# The Interface Between a Nanobody and the Toxin CcdB

## The target and its site

CcdB is a bacterial toxin that poisons DNA gyrase. The site addressed here combined helical segments, several loops and a largely hydrophobic patch of strand residues. All structures and binding outcomes below were predicted by computation, and none came from an assay.

Target sequence: MRQFDVLHNPNSETASWAPYLLVLQSDLLGQLRTTVVAPLVRPADFGRPAQVLNPVFEVRGEPLVLSTAELAGVSAPILGETVASLAGQRNEIIAAIDLLFTGI

Starting nanobody (VHH): EVQLVESGGGLVQAGGSLRLSCAASGFTVDEFKMGWYRQAPGKQRVVVASIRPDGTTDYPDSVKGRFTISRDNAKNTVYLQMNSLKPEDTAVYYCAKRQGGWQSSRFHWGQGTQVTVSS

Folding the sequences together gives this model.
């Protein structure tokens, strides 16, 4: 599991509208008991994405909205399988994180 | 604070129509999945209509074609139009807002409004 991996959402009840989780935690911190992730949400269930904060990415042919403000530290053992990577979209993901935490 | 206040319930003859309203505060009704549920005496609360943020609606077969969920974002209100009412539609009707995030599934509920359909 690496930073910007896309994982299945392990909660089957919420996976219908948030099918995946994006790993935000740096690979340098891979030994922590928790991993910081944010959900990737179907556009029908998200509402209005905010510019910069909620970028849209294609995952397995489906457009999904990064709900950056709903990030959470989760126990690493509960995380599902890796199905894709958004490492090529690092700049947009980092911009969303920067906006969330610093306002710039 | 999230609040949901239902109104528009009452007594109606079979075959009649009724429009329920759910006035919301503390959020905007197009941010979250909203729904109408009903609970008849001694029964579990069941969904009768839902509307997603993008406006997509869903209905169980028991009410499809008779009930219509809608919303007015300017008034921050969700509606349930109920047509061709039957005695089996008698229940307390609740407005619901999805509360939980991706880690758990939960809802905020209103106080409910009684709908009684006489034959």
């Amino acid at each position: 599991m690496r930073q910007f991996d896309v994982l299945h959402n392990p909660n089957s009840e919420t996976a219908s509208w948030a099918p995946y989780l994006l790993v935000l935690q740096s690979d340098l911190l891979g030994q922590l008991r928790t991993t910081v992730v944010a959900p990737l949400v179907r556009p029908a269930d998200f509402g209005r994405p905010a510019q910069v904060l909620n970028p849209v990415f294609e995952v397995r042919g489906e457009p999904l909205v990064l709900s950056t403000a709903e990030l959470a530290g989760v126990s690493a053992p509960i995380l599902g399988e890796t199905v894709a990577s958004l490492a090529g979209q690092r700049n947009e993901i980092i911009a969303a994180i920067d906006l969330l935490f610093t306002g710039i | 604070e999230v609040q949901l206040v239902e109104s528009g319930g009452g007594l109606v003859q079979a075959g009649g129509s009724l429009r329920l309203s759910c006035a919301a505060s503390g959020f905007t009704v197009d941010e979250f999945k909203m729904g109408w549920y009903r609970q008849a005496p001694g029964k579990q609360r069941v969904v009768v209509a839902s509307i997603r943020p993008d406006g997509t609606t869903d209905y169980p077969d028991s009410v499809k074609g008779r009930f219509t969920i809608s919303r007015d974002n300017a008034k921050n209100t969700v509606y349930l139009q109920m047509n061709s009412l039957k005695p089996e539609d008698t229940a307390v009707y609740y407005c619901a807002k999805r509360q939980g995030g991706w880690q758990s599934s939960r809802f905020h509920w209103g106080q409910g409004t009684q709908v009684t359909v006489s034959s």

Residues are numbered sequentially along each chain, without an antibody numbering scheme. On the target, the helical part of the site included E13, T14, W17 and A44 to F46. The strands contributed L21, V37, P39 and A72 to V74, while N11, G47 and E70 lay in loops.

The starting nanobody engaged this surface through two complementarity-determining regions (CDRs). In CDR2, R52 formed a salt bridge with target D45, P53 rested against the same residue, and D54 lay against target A44, joined to it by a hydrogen bond between their backbones. In CDR3, R98 paired with target D45 and leaned on target W17, Q103 hydrogen-bonded through its backbone to target N11, and S105 touched target E13. Binder W102 covered target L21, V37, P39 and V74, with hydrogen bonds to target T14 and the backbone of target E70. Each mutant was made from, and compared with, the best design up to that point, termed the parent sequence.

## The loops facing target W17 and D45

Mutant 1 combined D54→E in CDR2 with G101→E in CDR3, and came out far behind in the prediction. Binder D54 had sat against target A44, while G101 had only grazed target T14, W17 and E70. The mutant could not be placed reliably, so its contacts were unknown. A glutamate at binder position 101 may have been crowded, or repelled by target E70, although the two mutations were not separated.

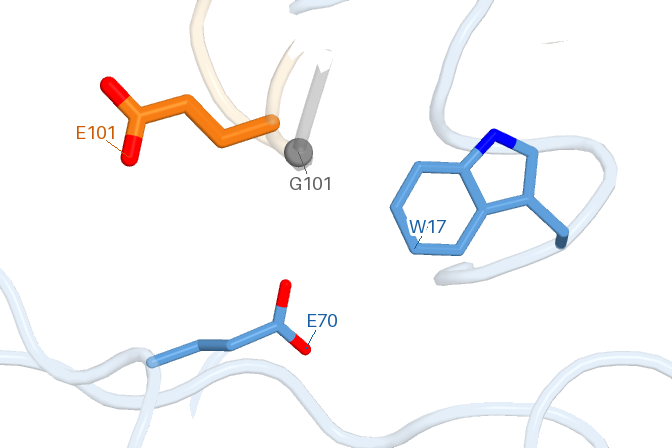
Binder mutation G101→E, with the old residue in gray, the new side chain in orange, and target W17 and E70 in blue. Dashes in these pictures mark polar contacts in a single prediction; the text follows the consensus of the predictions, so the two can differ.

Mutant 2, carrying P53→I, R98→F, S104→T and S105→D, was inferior by the score. No dependable binding geometry emerged. Phenylalanine could not reproduce the salt bridge from binder R98 to target D45, and the new aspartate put a negative charge where serine had met target E13. Either would plausibly suit an acidic surface poorly.

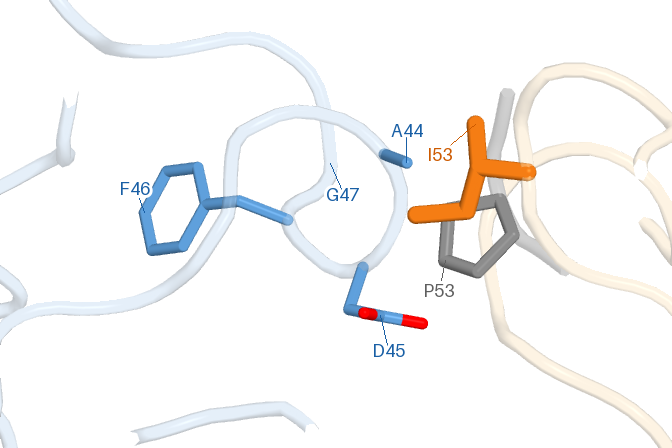
Binder mutation P53→I beside target A44, D45, F46 and G47.

In mutant 3, the CDR3 mutations G100→R, Q103→R, S104→G and F107→D were together predicted to diminish binding. Apart from the backbone bond between binder Q103 and target N11, the replaced residues had made faint contacts or none. With the new complex uncertain as well, the contacts did not explain the result.

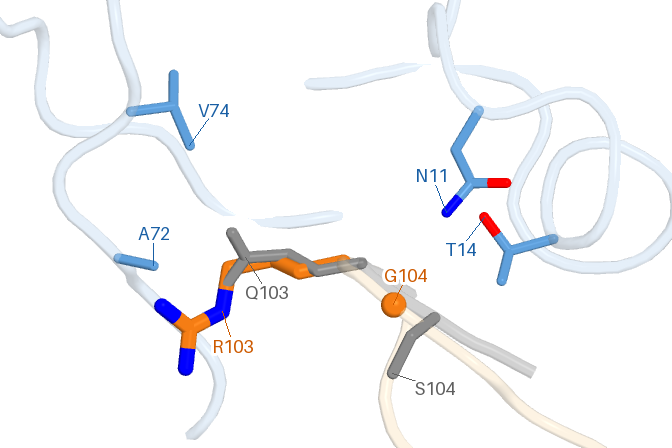
Binder mutations Q103→R and S104→G with target N11, T14, A72 and V74.

With R52→T, G101→N, Q103→T and S104→T in mutant 4, the modelled interaction became much weaker. The nanobody had no well-defined placement. Threonine is short and neutral, so it could not replace the charge pairing of binder R52 with target D45, and asparagine may also have restricted the loop at binder position 101.

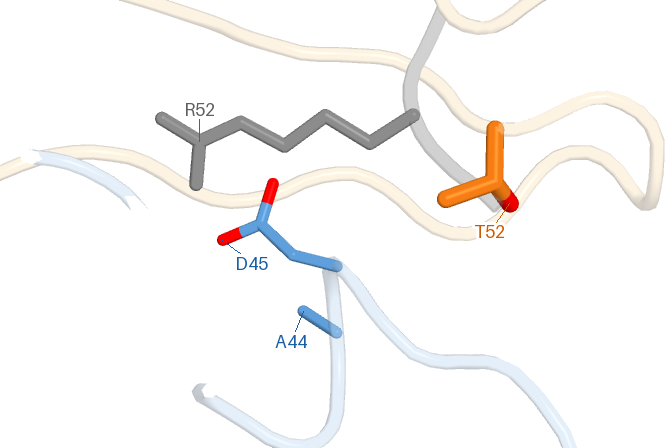
Binder mutation R52→T near target A44 and D45.

Mutant 5 introduced P53→R, G101→T, S104→R and S105→Y, a set predicted to be damaging. Every mutation enlarged a small residue, including the proline against target D45 and the serine against target E13. Crowding was a reasonable explanation, but there was no trustworthy structure in which to check it.

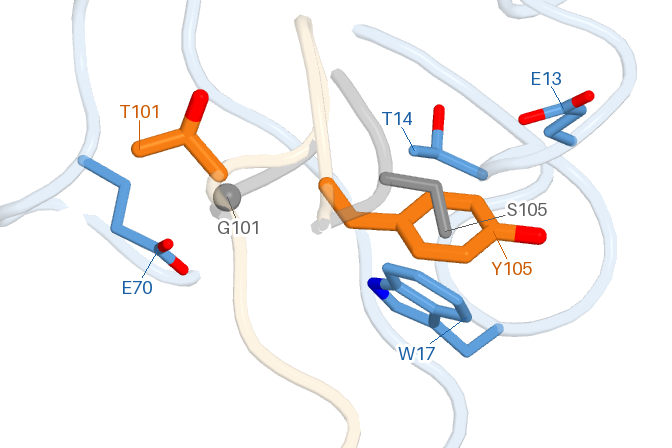
Binder mutations S105→Y and G101→T with target E13, T14, W17 and E70.

## The hydrophobic patch and the CDR2 contact

Mutant 6 joined D30→L in CDR1 to R52→P, R98→L and W102→E, and was greatly inferior by the score. Binder D30 had merely brushed target G47, but the arginines had paired with target D45 and the tryptophan had covered the strand patch. A charged glutamate is a poor partner for leucine, valine and proline. The model found no convincing complex, and the loss could not be assigned to one position.

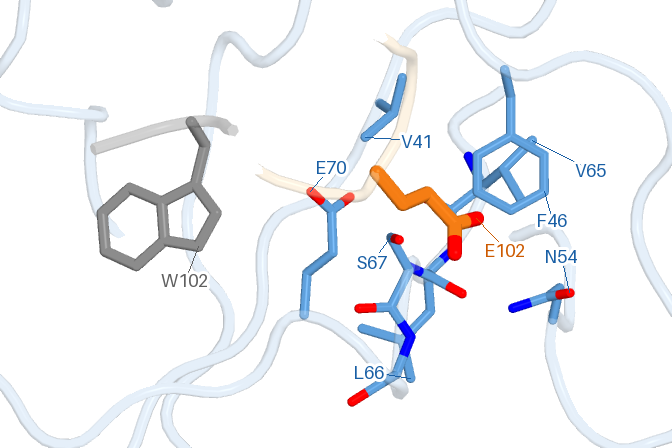
Binder mutation W102→E, with the mutant laid onto the parent's pose and target residues including F46, S67 and E70 drawn.

Mutant 7, with R52→Y and S105→T, came out behind in the prediction. Its orientation on the target was unresolved. Tyrosine retained bulk at binder position 52 but lacked the charge that had complemented target D45, which seemed a likelier cause than the modest enlargement beside target E13.

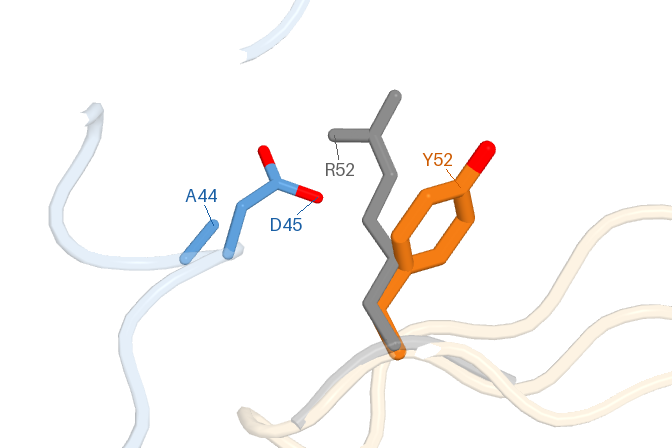
Binder mutation R52→Y, superimposed on the parent's pose, with target A44 and D45.

The combination of R52→K, D54→S, G100→P and Q103→L in mutant 8 was predicted to diminish binding sharply. It altered the contacts with target A44 and D45 together with the CDR3 segment near target W17 and N11. Proline constrains a backbone that glycine leaves free, and leucine removes a polar group, but without a credible pose the cause remained open.

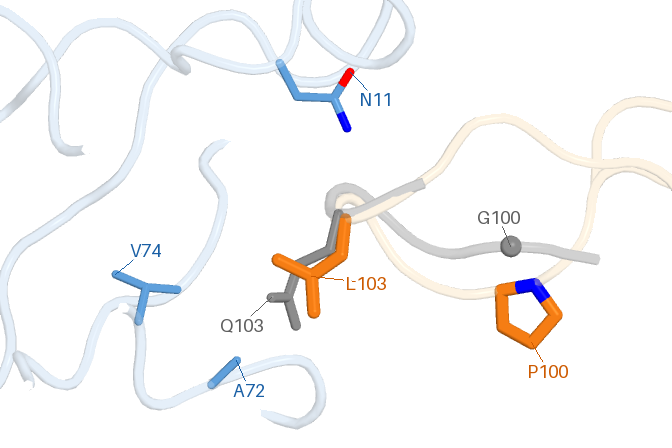
Binder mutations Q103→L and G100→P with target N11, A72 and V74.

Mutant 9 paired R52→L with R98→Y, and the modelled interaction weakened. Both binder arginines had formed salt bridges with target D45. Although the new arrangement was uncertain, neither replacement could supply a positive charge, which suggested that nonpolar packing was an inadequate substitute there.

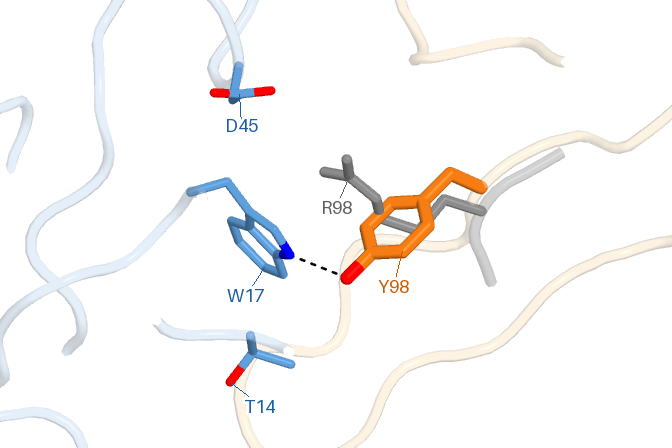
Binder mutation R98→Y with target T14, W17 and D45.

Mutant 10 carried P53→S, D54→G, G100→T and G101→S, and proved inferior by the score. It yielded no reliable contacts. The CDR2 mutations may have loosened the turn against target A44 and D45, while those in CDR3 added side chains near target W17. The starting design remained the parent sequence.

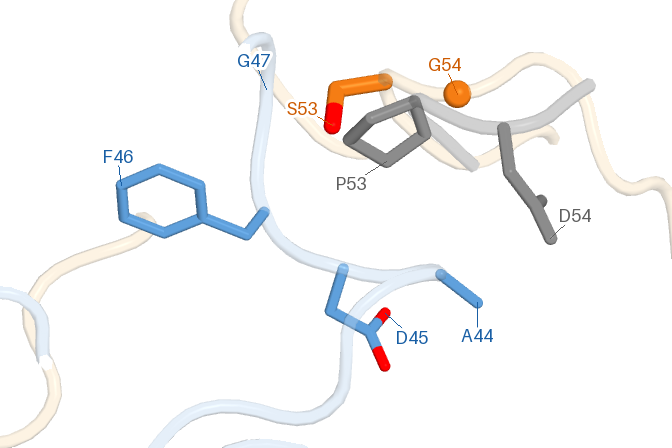
Binder mutations P53→S and D54→G beside target A44, D45, F46 and G47.

## The CDR3 residues flanking binder W102

In mutant 11, G100→R and Q103→R were predicted to boost binding, and this design became the parent sequence. Whereas binder G100 had only skimmed target W17, R100 lay against target E70, a favorable neighbor for a positive side chain. Binder R103 kept the backbone bond to target N11, and the unchanged G101 gained backbone hydrogen bonds to target W17 and E70. Neither arginine was tested alone. Both had been present in mutant 3, so the additional S104→G and F107→D, singly or jointly, appeared responsible for that earlier loss.

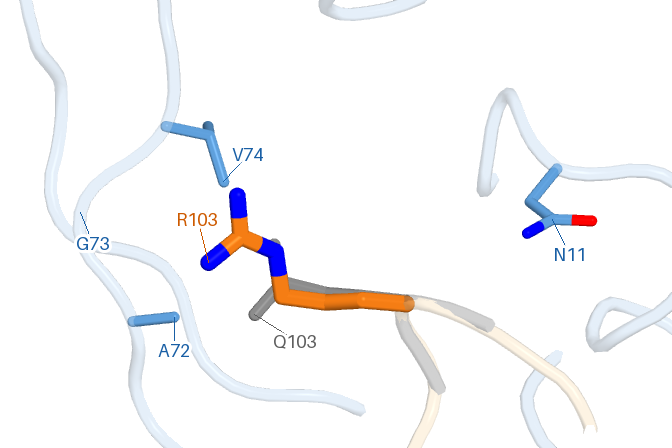
Binder mutation Q103→R with target N11, A72, G73 and V74.

Mutant 12 added Q99→D, S104→K, R106→G and F107→K, and came out ahead in the prediction. All four were carried forward. Their own contacts were sparse: binder D99 grazed target W17, K104 stayed in light contact with target N11 and T14, and G106 and K107 had no consistent partner.

The clearer differences were at neighboring positions. Binder R100 gained a hydrogen bond from its backbone to target W17 and another to the backbone of target F46, and binder S105 gained one to target E13. Meanwhile, binder G101 lost its recently acquired bonds. The benefit may therefore have come from a resettling of the loop.

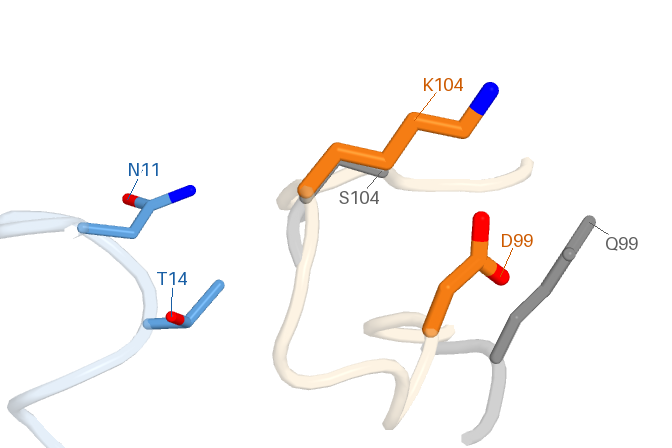
Binder mutations S104→K and Q99→D with target N11 and T14.

Mutant 13, comprising D58→E in CDR2 and D99→E, K104→G and G106→S in CDR3, was far inferior by the score. The contacts offered no explanation, since these positions touched the target lightly or not at all, both before and after. Glycine at binder position 104 had also featured in mutant 3, hinting at an effect on loop conformation, but it was never isolated.

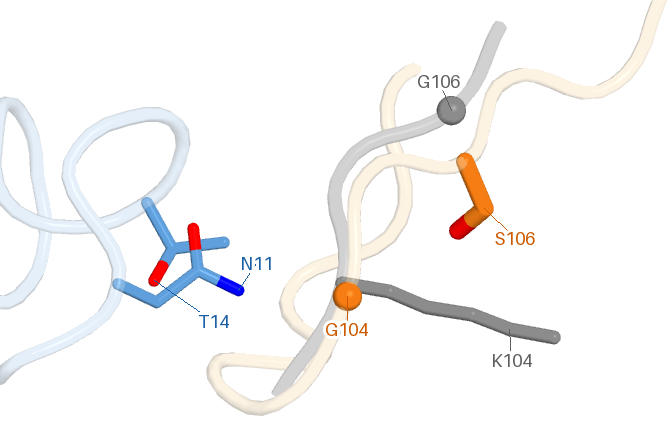
Binder mutations K104→G and G106→S with target N11 and T14.

## The backbone contacts at target A44, N11 and E13

For mutant 14, F32→Y, R52→K, D54→S and S105→G were predicted to be advantageous, and all entered the parent sequence. Binder K52 preserved the salt bridge to target D45 and the packing against target A44 and D45. Binder S54 kept the backbone bond to target A44 while removing a negative charge near an acidic residue. In CDR1, Y32 remained out of steady contact.

In CDR3, G105 gave up the serine's hydrogen bond to target E13, but the backbone of binder G106 acquired one. Binder R100 lost its backbone bond to target W17. No single mutation could be credited. Because R52→K and D54→S had also appeared in mutant 8, suspicion for that result shifted toward G100→P and Q103→L, although the backgrounds differed.

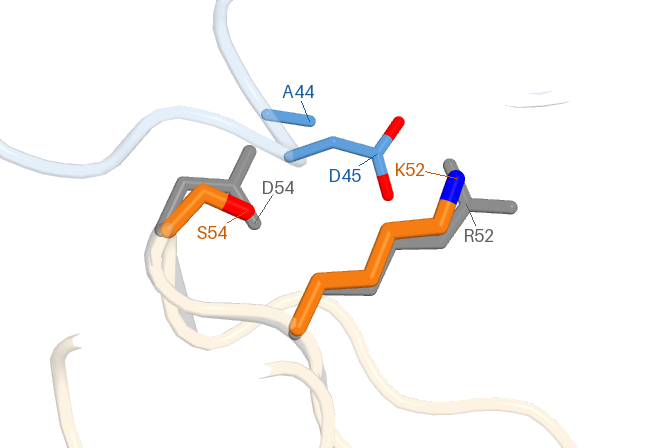
Binder mutations R52→K and D54→S beside target A44 and D45.

The modelled interaction became much weaker in mutant 15, which contained S54→V and R103→L. Binder V54 still touched target A44 but no longer made the backbone hydrogen bond, perhaps because a β-branched residue fitted the turn poorly. Binder L103 retained the bond to target N11 but lost the packing against target A72 that arginine made in the parent sequence. Either loss could have contributed.

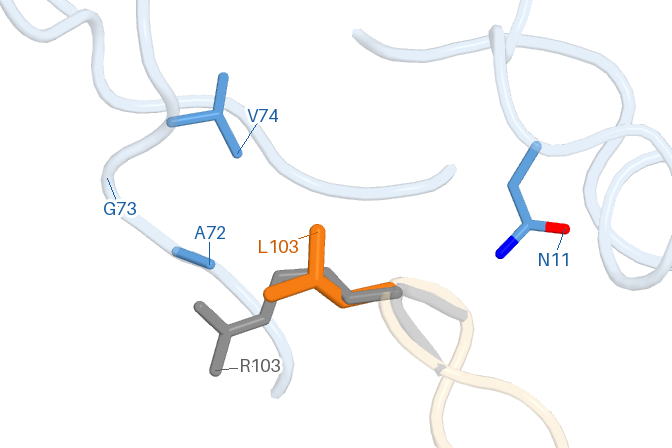
Binder mutation R103→L with target N11, A72, G73 and V74.

## The center of the interface and its rim

Mutant 16 replaced consecutive CDR3 residues through G101→Y, W102→K, R103→H and K104→S, and fell far behind in the prediction. No secure placement was obtained. The most plausible cause was the exchange of a broad aromatic ring for a charged lysine over target L21, V37, P39 and V74, though the neighboring mutations may have added to it.

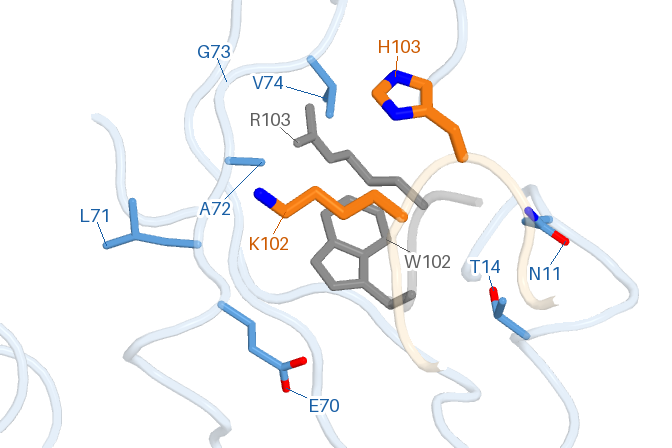
Binder mutations W102→K and R103→H, overlaid on the parent's pose, with target residues including N11, T14, E70 and V74.

In mutant 17, K52→N, P53→A, S54→M and R98→M were predicted to be severely damaging. The parent sequence had surrounded target D45 with binder K52, P53 and R98, the proline also touching target F46. The mutant's contacts could not be established, but it lacked both positive charges, as had mutants 6 and 9.

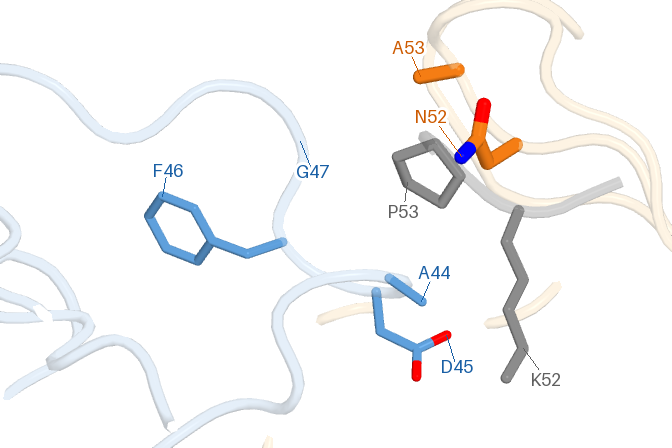
Binder mutations K52→N and P53→A beside target A44, D45, F46 and G47.

Mutant 18, with E31→I in CDR1 and D99→V in CDR3, was inferior by the score. Binder position 31 still had no regular partner, and position 99 still only brushed target W17. Binder R98 even gained packing against target D45, and binder R100 a salt bridge with target E70. The contacts thus did not account for the decline.

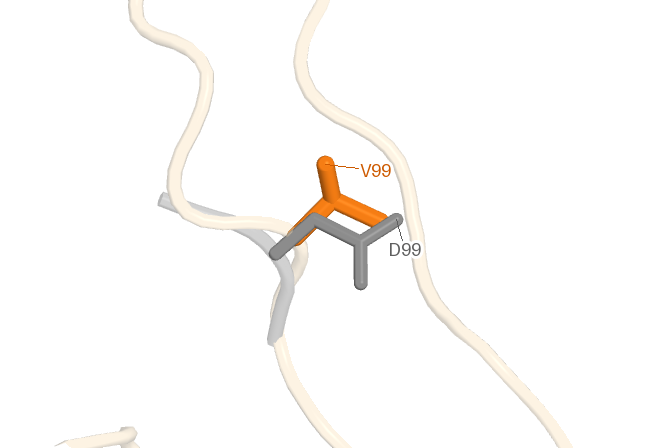
Binder mutation D99→V, with no target residue near enough to be drawn.

Mutant 19 combined E31→D, S54→Y, G101→Y and R103→Y, which were predicted to diminish binding greatly. Binder D31 made only glancing contact with target G47. Binder Y54 abandoned target A44, lying instead against target P43 and G47 and hydrogen-bonding to the backbone of the latter, which binder P53 now also touched. In CDR3, Y101 grazed only target T14, while Y103 kept its bond to target N11 but shifted from target A72 to V74. The bulky rings appeared to have displaced the loops into less favorable contacts.

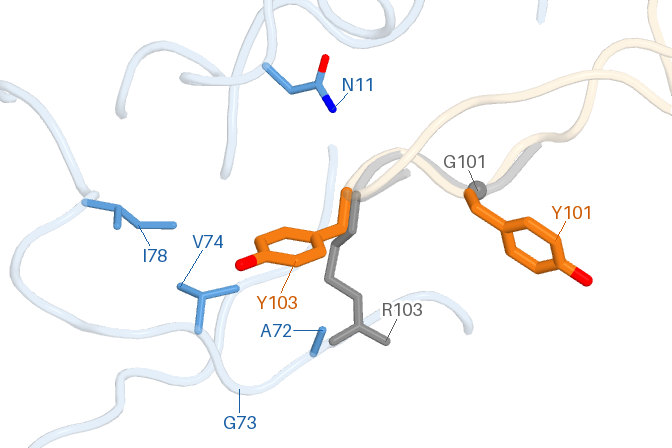
Binder mutations R103→Y and G101→Y with target N11, A72, G73, V74 and I78.

## The interface as a whole

The best design overall was mutant 14, which accumulated F32→Y, R52→K, D54→S, Q99→D, G100→R, Q103→R, S104→K, S105→G, R106→G and F107→K. It came out far ahead of the starting nanobody in the prediction, and its interface was modelled with confidence.

Final sequence: EVQLVESGGGLVQAGGSLRLSCAASGFTVDEYKMGWYRQAPGKQRVVVASIKPSGTTDYPDSVKGRFTISRDNAKNTVYLQMNSLKPEDTAVYYCAKRDRGWRKGGKHWGQGTQVTVSS

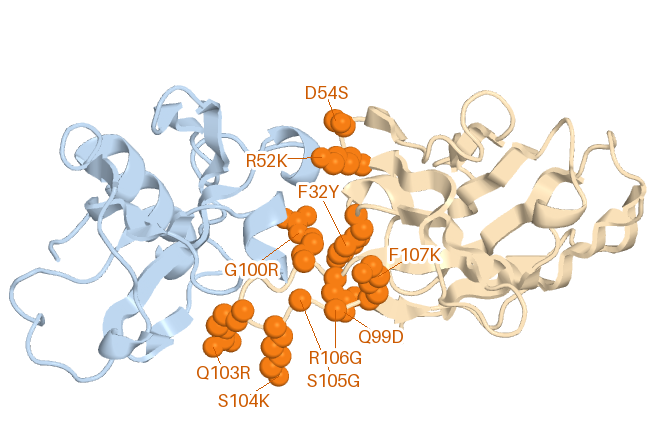
The whole final complex, with the target in pale blue, the binder in pale orange and the side chains that differ from the start as orange spheres.

The predictions favored a hydrophobic anchor accompanied by positive charge. Binder W102 covered target L21, V37, P39 and V74, while R98 and a lysine or arginine at binder position 52 paired with target D45. Proline at binder position 53 and a small polar residue at 54, serine or aspartate, suited the close approach to target F46 and the backbone of target A44. In CDR3, the predictions preferred arginines at 100 and 103, near target E70 and A72, and glycine at 101, with the backbone at binder positions 103 and 106 bonding to target N11 and E13.

The predictions disfavored mutants that neutralized the partners of target D45, placed a charge at binder position 102, added a side chain at 101, or put a branched or bulky residue at 54. Since every mutant carried several mutations, these preferences were inferred from combinations, and additional contacts did not by themselves imply stronger predicted binding.